The target is the IrrE N-terminal-like domain-containing protein from Bradyrhizobium, and its sequence, which may be one domain of the full protein, is MNELEEAREQAGALVKRLGLKAPPVPVDRLAKVLGVRIEYTPFDDELSGMAFIRDGKPVIGVNSNHHPNRQRFTIAHELAHVVLHRAKLEATVLIDKGRNFIPRDSISAEGIDPLEKQANAFASELLMPERLVRQVLAESSRDIQDDDYLIGMANRFRVSLAALQFRLGRL
The binder that every change builds on is a 78-residue miniprotein, the starting design: MEEKYKFLLPKSYRGVVLFYVIAFYVEEGGSITEEEKEEFRKVQSKDKEKFDKFLERLLKDPKGKKIIEELVEKLKKQ

The predicted pose of the binder on its target:
Amino acid sequence: MNELEEAREQAGALVKRLGLKAPPVPVDRLAKVLGVRIEYTPFDDELSGMAFIRDGKPVIGVNSNHHPNRQRFTIAHELAHVVLHRAKLEATVLIDKGRNFIPRDSISAEGIDPLEKQANAFASELLMPERLVRQVLAESSRDIQDDDYLIGMANRFRVSLAALQFRLGRL
Amino acid sequence: MEEKYKFLLPKSYRGVVLFYVIAFYVEEGGSITEEEKEEFRKVQSKDKEKFDKFLERLLKDPKGKKIIEELVEKLKKQ
Repeated sequence: MNELEEAREQAGALVKRLGLKAPPVPVDRLAKVLGVRIEYTPFDDELSGMAFIRDGKPVIGVNSNHHPNRQRFTIAHELAHVVLHRAKLEATVLIDKGRNFIPRDSISAEGIDPLEKQANAFASELLMPERLVRQVLAESSRDIQDDDYLIGMANRFRVSLAALQFRLGRL
Repeated sequence: MEEKYKFLLPKSYRGVVLFYVIAFYVEEGGSITEEEKEEFRKVQSKDKEKFDKFLERLLKDPKGKKIIEELVEKLKKQ
């Protein structure tokens, strides 16, 4: 099924509404457009963020102790839940723990959650939309195997080098 | 503390409880002091006893009880 592609299409459509000329993508502005309140809170390192809806009002929590780029990814990830998984947020709370990958203990107990895969696909596309990625690549003849070039590009998008490399592999 | 709230006591739920309360308790007319905000960081980390006391204080306030009961209901539906 094309659930990940649908998630990416929705992220792309959302960013397109901003008419951006260049990276980085302003995730706080996107949250405002969607009516989502962002709260920065000093969680333990293992807790990246969470999302829920109360009285029809979505709120996302972001760990204030994390690096700004990680906070941006967390915001994009939680926005995915507001956009793609609203019915679940109306019924419950979605809690996102830890790192960029699921620890072995989580996998052995719960398995990989399809909703989290959709949220990650959405977040990747939201932060690194195809049009802006291709635009930046077109500005230079530099090779994407050039580490310094990729580091500079990741900095322009305000994402980790690993996130950028993964995104470029899908072009 | 009533039995229905005890599942919120494990470390894995402390951040959730604190965030939900901070997000909504003030909207219901409650207050969180600067001292309690500092304890937020400590309570999440390693101090179960302070977390338990914070939770018990909120449960005595009708506004806090309302918020915590909402959270309990949402968590039961997961």
Every structure and every outcome described here is computed by a prediction model; nothing has been measured in an assay, so whether any of these designs really binds is unknown.

The starting design is the current lead. What happens when Glu56 to Asp, a mutation in the binder's helix 4, is tried on it? The change is predicted to be tolerated: the variant ranks about level, and the lead stays as it was. Glu56 has no steady contact with the target, and neither does Asp56. Both side chains are acidic and differ only in length, so a neutral result is probably what a position away from the interface should give.

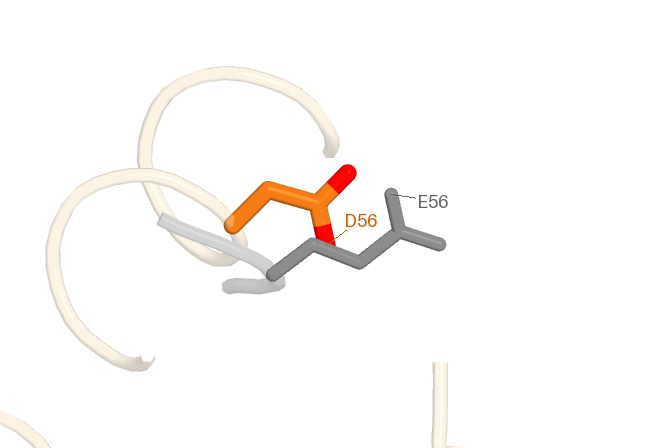
Close-up of Glu56 to Asp, with the old side chain in gray and the new one in orange; no target residue is close enough to be drawn. Dashes in these pictures mark polar contacts in a single prediction; the discussion ignores those that don't recur across predictions.

Suppose the next round shortens another acid, Glu27 to Asp in helix 2, and pairs it with Phe40 to Leu in helix 3. Does the design gain or lose? Neither, to any real degree: the pair is predicted to be harmless, and the lead is unchanged. Glu27 forms a salt bridge with the target's Arg37, and Asp27 forms it too. Position 40 touches nothing steadily on the target with either residue. The likely reason for the even result is that the negative charge facing Arg37 is kept.

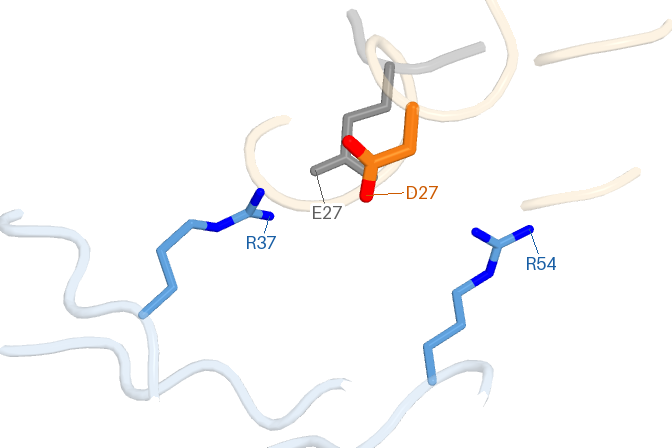
Close-up of Glu27 to Asp, with the target's Arg37 and Arg54 drawn.

Now consider helix 5, near the binder's C-terminal end. How does the current lead respond to Lys66 to Tyr together with Lys74 to Thr? This variant underperforms in silico, and neither mutation is kept. In the lead, Lys66 sits near the target's Arg54, a like charge. Lys74 does much more: its side chain hydrogen-bonds to the backbone of Ile53, its own backbone hydrogen-bonds to Thr92, and it lies against Val93. With both mutations in place the model no longer settles on a trustworthy pose, so new contacts cannot be read. Threonine is shorter than lysine and uncharged, which may cost the reach to Ile53, but the round does not separate the two changes.

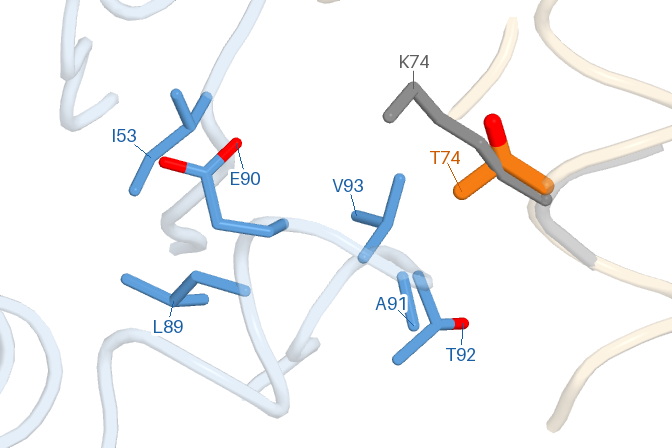
Close-up of Lys74 to Thr, the variant laid onto the earlier design's pose, with the target's Ile53, Leu89, Glu90, Ala91, Thr92 and Val93 drawn.

What if four positions change at once: Phe19 to Tyr, Tyr20 to Phe and Ala23 to Gly in helix 2, with Gln44 to Asp in helix 3? The combination ranks worse than the current lead, which stands. Before the change, Phe19 nestles among the target's Glu39, Phe43, Met50, Phe52 and Gly61, while Tyr20 leans on Phe52. The backbone of Ala23 hydrogen-bonds to Arg37, and the side chain of Gln44 hydrogen-bonds to the backbone of Pro42 and rests on Phe43. Afterwards the predicted placement is too uncertain to interpret. Tyr19 brings a polar hydroxyl into a largely greasy pocket, which could hurt, yet any of the four might be responsible.

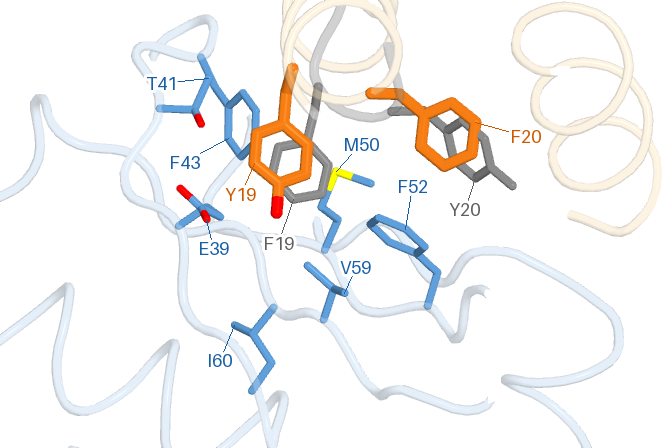
Close-up of Phe19 to Tyr and Tyr20 to Phe, with the target's Glu39, Thr41, Phe43, Met50, Phe52, Val59 and Ile60 drawn.

Would a greasy residue without an aromatic ring serve at position 19? One round tries Phe19 to Ile along with Arg41 to Met in helix 3 and, in helix 5, Glu70 to Asp and Lys74 to Glu. The set is inferior by the score, and the lead does not move. The lead has Phe19 in its pocket, Arg41 against the target's Pro42, Glu70 in a salt bridge with Arg54, and Lys74 holding Ile53, Thr92 and Val93. None of this can be followed into the variant, whose pose is not reliable. Reversing the charge at position 74 is a plausible contributor, but the round cannot say how much each mutation matters.

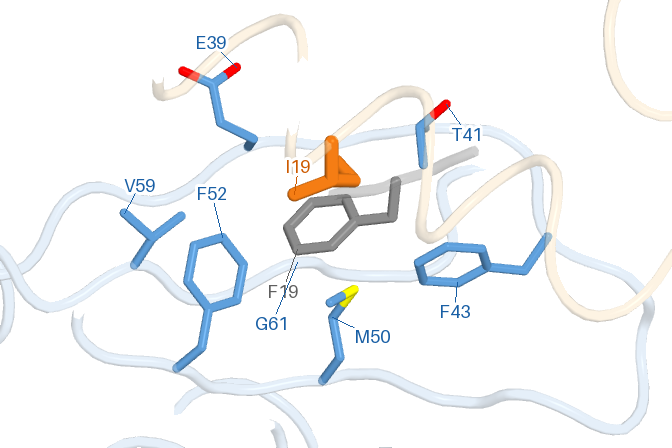
Close-up of Phe19 to Ile, with the target's Glu39, Thr41, Phe43, Met50, Phe52, Val59 and Gly61 drawn.

Glu28, one residue along from Glu27 in helix 2, is next. Is Glu28 to Asp, made alone, a help or a hindrance? It is predicted to be neither, ranking about the same as the current lead, which is retained. Glu28 pairs with the target's Arg54 through a salt bridge, and Asp28 keeps that pairing. The binder's Leu71 also comes to rest on Phe52, with no visible benefit to the ranking. As at position 27, an acid of either length appears to be enough.

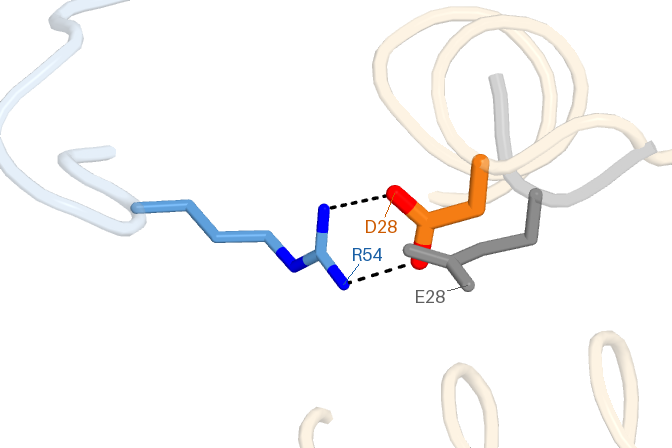
Close-up of Glu28 to Asp, with the target's Arg54 drawn.

Can a small polar residue stand in for lysine at position 74 of the binder? Lys74 to Asn is tested by itself. The mutation is predicted to be damaging, and the lead stays put. Because nothing else changes, the loss belongs to this position. Lys74 had been bonded to the backbone of Ile53 through its side chain and to Thr92 through its backbone, while touching Val93; for Asn74 no dependable pose emerges. Asparagine can hydrogen-bond, but it is shorter and carries no charge, which probably explains why it is a poor substitute.

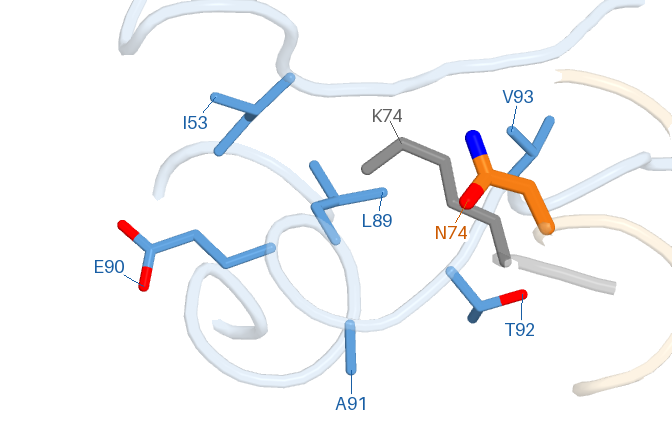
Close-up of Lys74 to Asn, with the target's Ile53, Leu89, Glu90, Ala91, Thr92 and Val93 drawn.

Next comes a swap of aromatic for polar in helix 2: Phe24 to Asn, again alone. Which would you expect to rank higher? The variant outperforms the lead in silico and becomes the current lead, carrying Asn24 forward. Phe24 lay on the target's Phe52, Arg54 and Val59; Asn24 still touches Phe52 and Arg54 but gives up Val59. Elsewhere, the binder's Glu27 gains a salt bridge with Lys57, while the backbone of Ala23 loses its hydrogen bond to Arg37. One reading is that a smaller, polar side chain sits more easily beside charged Arg54 than a bulky ring does.

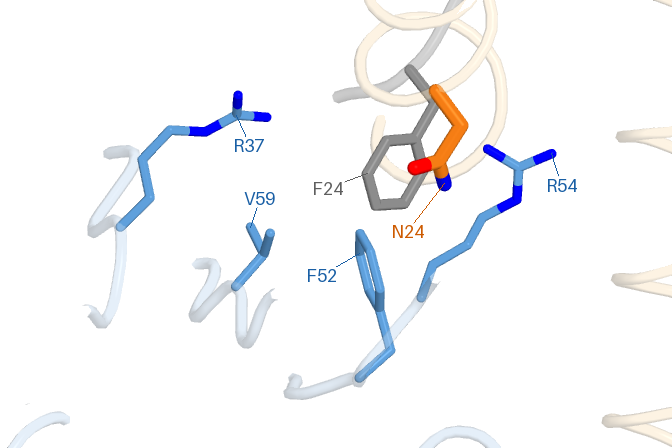
Close-up of Phe24 to Asn, with the target's Arg37, Phe52, Arg54 and Val59 drawn.

With Asn24 in place, what do four further mutations do together: Ser12 to Lys and Gly15 to Gln in helix 2, Glu34 to Lys in helix 3, and Leu71 to Ala in helix 5? The set is predicted to be advantageous, and all four join the current lead. The clearest change at the interface is at position 15. Glycine, with no side chain to offer, only grazed the target's Phe43; Gln15 rests on Phe43, Asp44 and Leu47 and hydrogen-bonds to Asp44, through both its backbone and its side chain. Lys12, Lys34 and Ala71 make no steady contact. Glu70 now also lies on Arg54, and Lys74 adds a bond to the backbone of Glu90, while Tyr20 loses touch with Val93. Gln15 looks like a natural source of the gain, though the round does not isolate it.

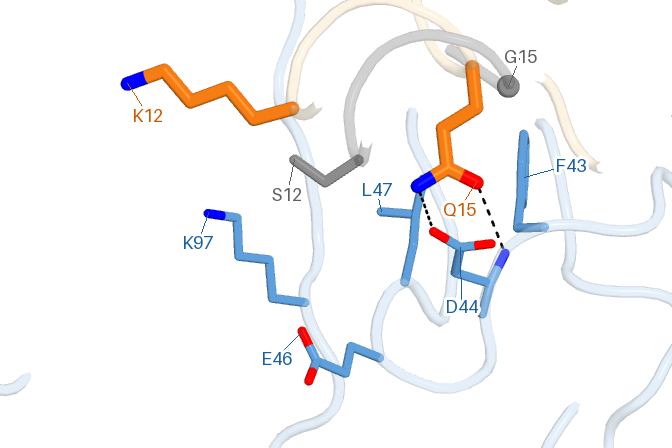
Close-up of Gly15 to Gln and Ser12 to Lys, with the target's Phe43, Asp44, Glu46, Leu47 and Lys97 drawn.

Could an even larger aromatic fill the pocket around position 19? Phe19 to Trp is tried with Glu70 to Ala. The pair ranks far worse, and the lead holds. In the lead, Phe19 is surrounded by the target's Glu39, Thr41, Phe43, Met50, Phe52, Val59, Ile60 and Gly61, and Glu70 both touches Arg54 and forms a salt bridge with it. The variant gives no pose firm enough to show what replaces these. Tryptophan may be too big for a space that phenylalanine already fills, and alanine certainly cannot supply the lost charge; the two effects remain tangled.

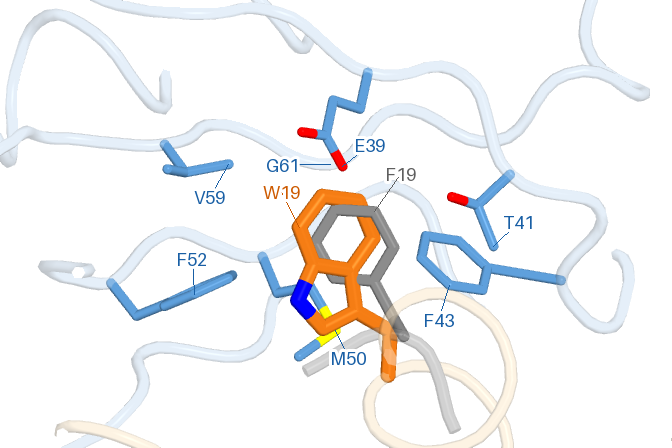
Close-up of Phe19 to Trp, with the target's Glu39, Thr41, Phe43, Met50, Phe52, Val59 and Gly61 drawn.

How much does the binder's second-to-last residue matter? Lys77 to Asn, in helix 5, is the only mutation in this round. It is predicted to be tolerated, ranking about even, and Lys77 stays in the lead. Lys77 made only light contact with the target's Ala91 and Thr92, whereas Asn77 hydrogen-bonds to the backbone of Ala91. The extra bond brings no clear advantage, a reminder that a new contact need not mean a better ranking.

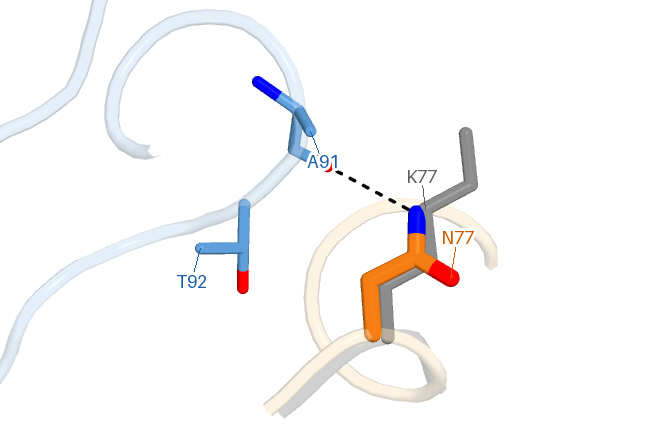
Close-up of Lys77 to Asn, with the target's Ala91 and Thr92 drawn.

What follows from adding positive charge twice, with Glu28 to Lys in helix 2 and Gln78 to Lys in the C-terminal loop? This pair is predicted to be harmful, and it is dropped. Glu28 loses its salt bridge with the target's Arg54, and Gln78 loses its hydrogen bonds to Thr92 and to the backbone of Val93; neither new lysine finds a steady partner. Glu27 also lets go of Arg37. New contacts from Lys11 and Ser45 to Asp44, and from Tyr20 to Arg54, do not make up the difference. A lysine facing Arg54 sets like charge against like, a probable part of the cost.

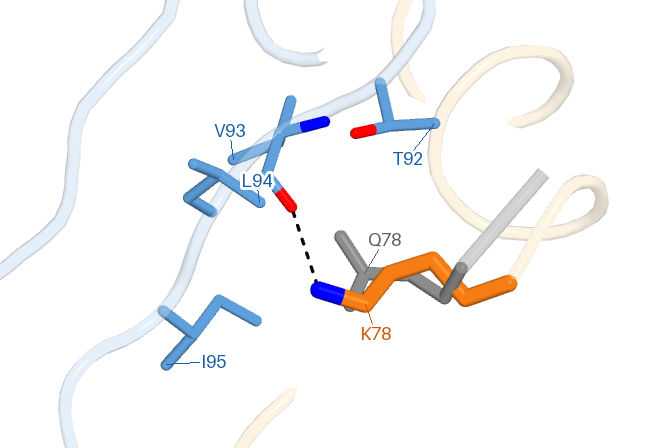
Close-up of Gln78 to Lys, with the target's Thr92, Val93, Leu94 and Ile95 drawn.

Does Glu70 need its full length? Glu70 to Asp is tested together with Lys46 to Met in helix 3. The pair is predicted to be harmless: the ranking hardly shifts, and the current lead is kept. Asp70 retains the salt bridge with the target's Arg54 but no longer lies against it. Met46 loses the faint contact that Lys46 had with Asp44. Tyr20 reaches Val93, and the backbone of Ala23 bonds to Arg37 again. Keeping an acid opposite Arg54 probably matters more here than the exact chain length.

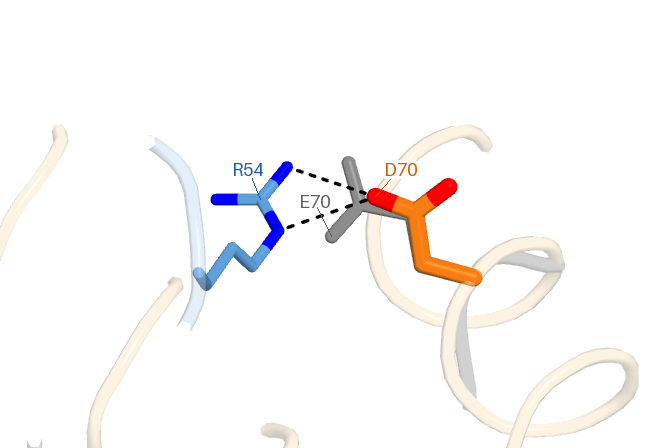
Close-up of Glu70 to Asp, with the target's Arg54 drawn.

Two mutations now add greasy bulk: Ala23 to Val in helix 2 and Asp52 to Ile in helix 4. Where does the variant land? It is superior by the score, and Val23 and Ile52 both enter the current lead. The contacts say little about why. Ala23 lightly brushed the target's Arg37; Val23 brushes Arg37 and Phe52. Position 52 has no steady contact before or after. Gln44 regains its hydrogen bond to the backbone of Pro42, but the interface alone does not account for the gain, and the two mutations are not separated.

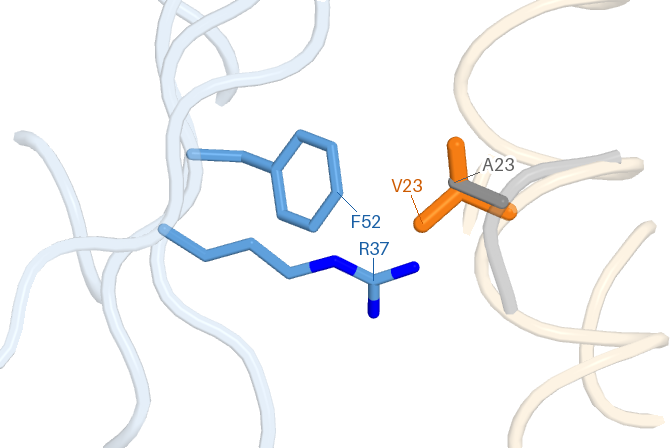
Close-up of Ala23 to Val, with the target's Arg37 and Phe52 drawn.

Is Gln15 replaceable by its shorter cousin? Gln15 to Asn is paired with Gln78 to Ile. The variant ranks worse than the current lead and is set aside. Asn15 keeps much of the old role, resting on the target's Phe43 and Leu47 and bonding to the backbone of Asp44, though it no longer lies on Asp44 itself. The sharper change is at position 78, where the hydrogen bonds to Thr92 and to the backbone of Val93 give way to faint contacts. Gln44 loses its bond to Pro42 as well. Isoleucine's side chain cannot hydrogen-bond, which may be the larger problem, but this remains an inference.

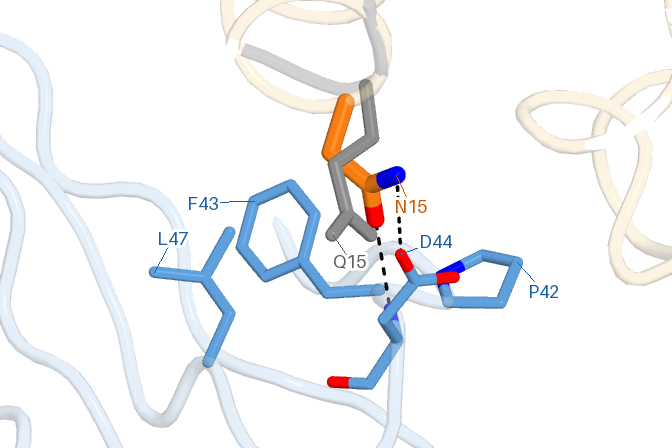
Close-up of Gln15 to Asn, with the target's Pro42, Phe43, Asp44 and Leu47 drawn.

What becomes of the lead under Phe19 to His, Asn24 to Lys, Gln44 to Leu and Lys74 to Ala, all at once? It fares far worse, and nothing is carried forward. The group removes Phe19 from its pocket, Asn24 from the target's Phe52 and Arg54, Gln44 from the backbone of Pro42, and Lys74 from Ile53, Glu90, Thr92 and Val93. The model offers no convincing pose in exchange. Alanine lacks both the length and the charge of lysine, a likely part of the damage, but the blame cannot be divided.

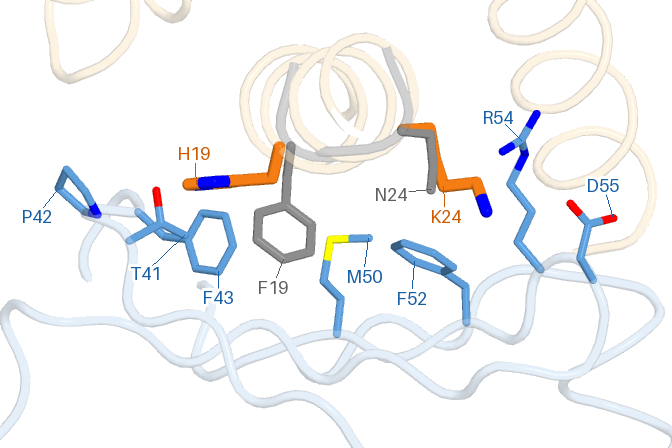
Close-up of Phe19 to His and Asn24 to Lys, the variant laid onto the earlier design's pose, with the target's Thr41, Pro42, Phe43, Met50, Phe52, Arg54 and Asp55 drawn.

Positions 15 and 78 return with different replacements, Gln15 to Arg and Gln78 to Ser. Is this pairing any different? It is predicted to be tolerated, coming out about equal, so the lead keeps both glutamines. Arg15 shifts its attention to the target's Pro42, bonding to its backbone and lying on it and on Phe43. Ser78 gives up Thr92 but still hydrogen-bonds to the backbone of Val93. Gln44 loses its bond to Pro42, and Glu70 no longer lies on Arg54. Serine is small but still polar, which perhaps lets it hold the Val93 backbone.

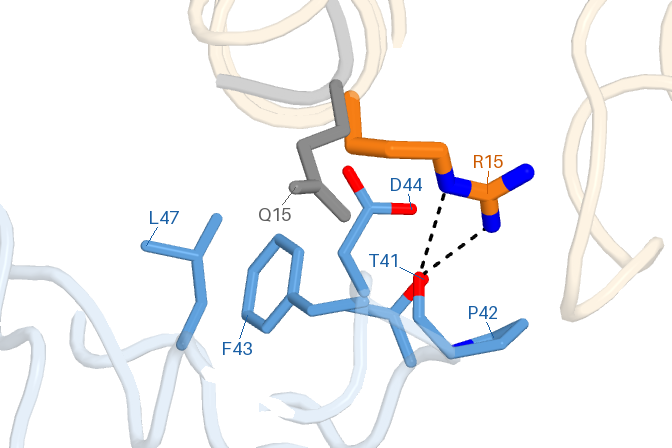
Close-up of Gln15 to Arg, with the target's Thr41, Pro42, Phe43, Asp44 and Leu47 drawn.

Finally for helix 3, what do Glu38 to Asn and Arg41 to Ile do together? They are predicted to be helpful, and the variant replaces the current lead. Glu38 had no steady contact, while Asn38 rests on the target's Pro42. Arg41 merely skimmed Pro42, while Ile41 settles on Thr41 and Phe43. Nearby, the binder's Lys37 forms a salt bridge with Glu39 and a hydrogen bond to Thr41, and Lys46 forms a salt bridge with Asp44. Gln15 slips off Leu47, and Gln44 loses Pro42. A greasy side chain beside Phe43 is a sensible fit, although the credit is shared between the mutations.

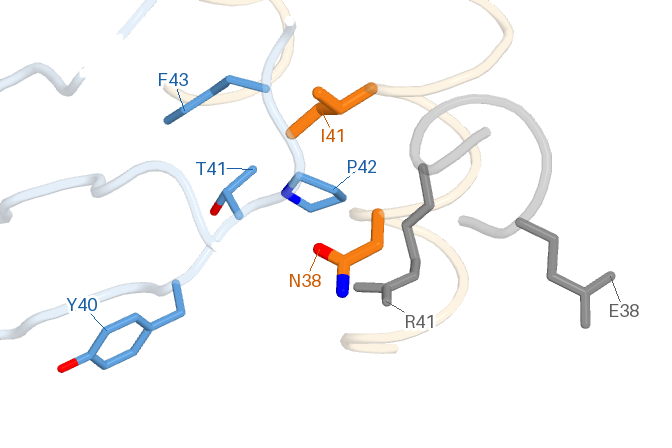
Close-up of Arg41 to Ile and Glu38 to Asn, the old binder laid onto the new pose, with the target's Tyr40, Thr41, Pro42 and Phe43 drawn.

That variant is the overall best, and it ranks far better than the starting design. It carries Lys12, Gln15, Val23, Asn24, Lys34, Asn38, Ile41, Ile52 and Ala71, and its full sequence is MEEKYKFLLPKKYRQVVLFYVIVNYVEEGGSITKEEKNEFIKVQSKDKEKFIKFLERLLKDPKGKKIIEEAVEKLKKQ

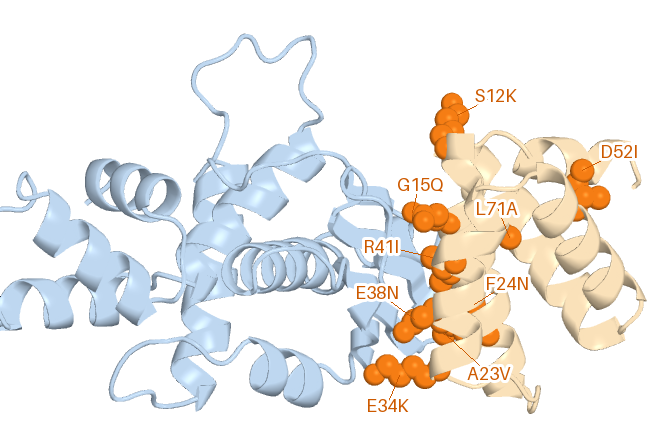
The whole final complex, with the target in pale blue, the binder in pale orange, and the side chains that differ from the start as orange spheres.

What, then, does this target want from a binder? The predictions favor a greasy center ringed by well-placed charge. At the center is Phe19, in the pocket lined by the target's Phe43, Met50, Phe52 and Val59. Tyrosine, isoleucine, tryptophan and histidine there all appear in losing variants, always with other mutations, so keeping phenylalanine is the cautious choice rather than a proven need.

Lys74 has the firmest support. Asparagine fails there on its own, and threonine, glutamate and alanine fail in company, so a long, positively charged side chain is favored near Ile53 and Glu90. Positions 27, 28 and 70 call for acids facing the target's Arg37, Lys57 and Arg54. Aspartate is tolerated at 28 alone, and at 27 and 70 beside one other change; lysine at 28 and alanine at 70 occur only in losing pairs. Near Arg54, asparagine is favored over phenylalanine at position 24, a result seen in isolation.

At position 78, a side chain that can hydrogen-bond to the backbone of Val93 seems wise: glutamine and serine keep that bond, while lysine and isoleucine lose it in variants that rank worse. Position 15 favors a long polar residue that reaches the strip around Phe43 and Asp44, and position 41 may suit a greasy one, though methionine there sits in a losing group. What to avoid, on these predictions, is shortening or recharging Lys74, placing positive charge against Arg54, and disturbing Phe19 without good reason.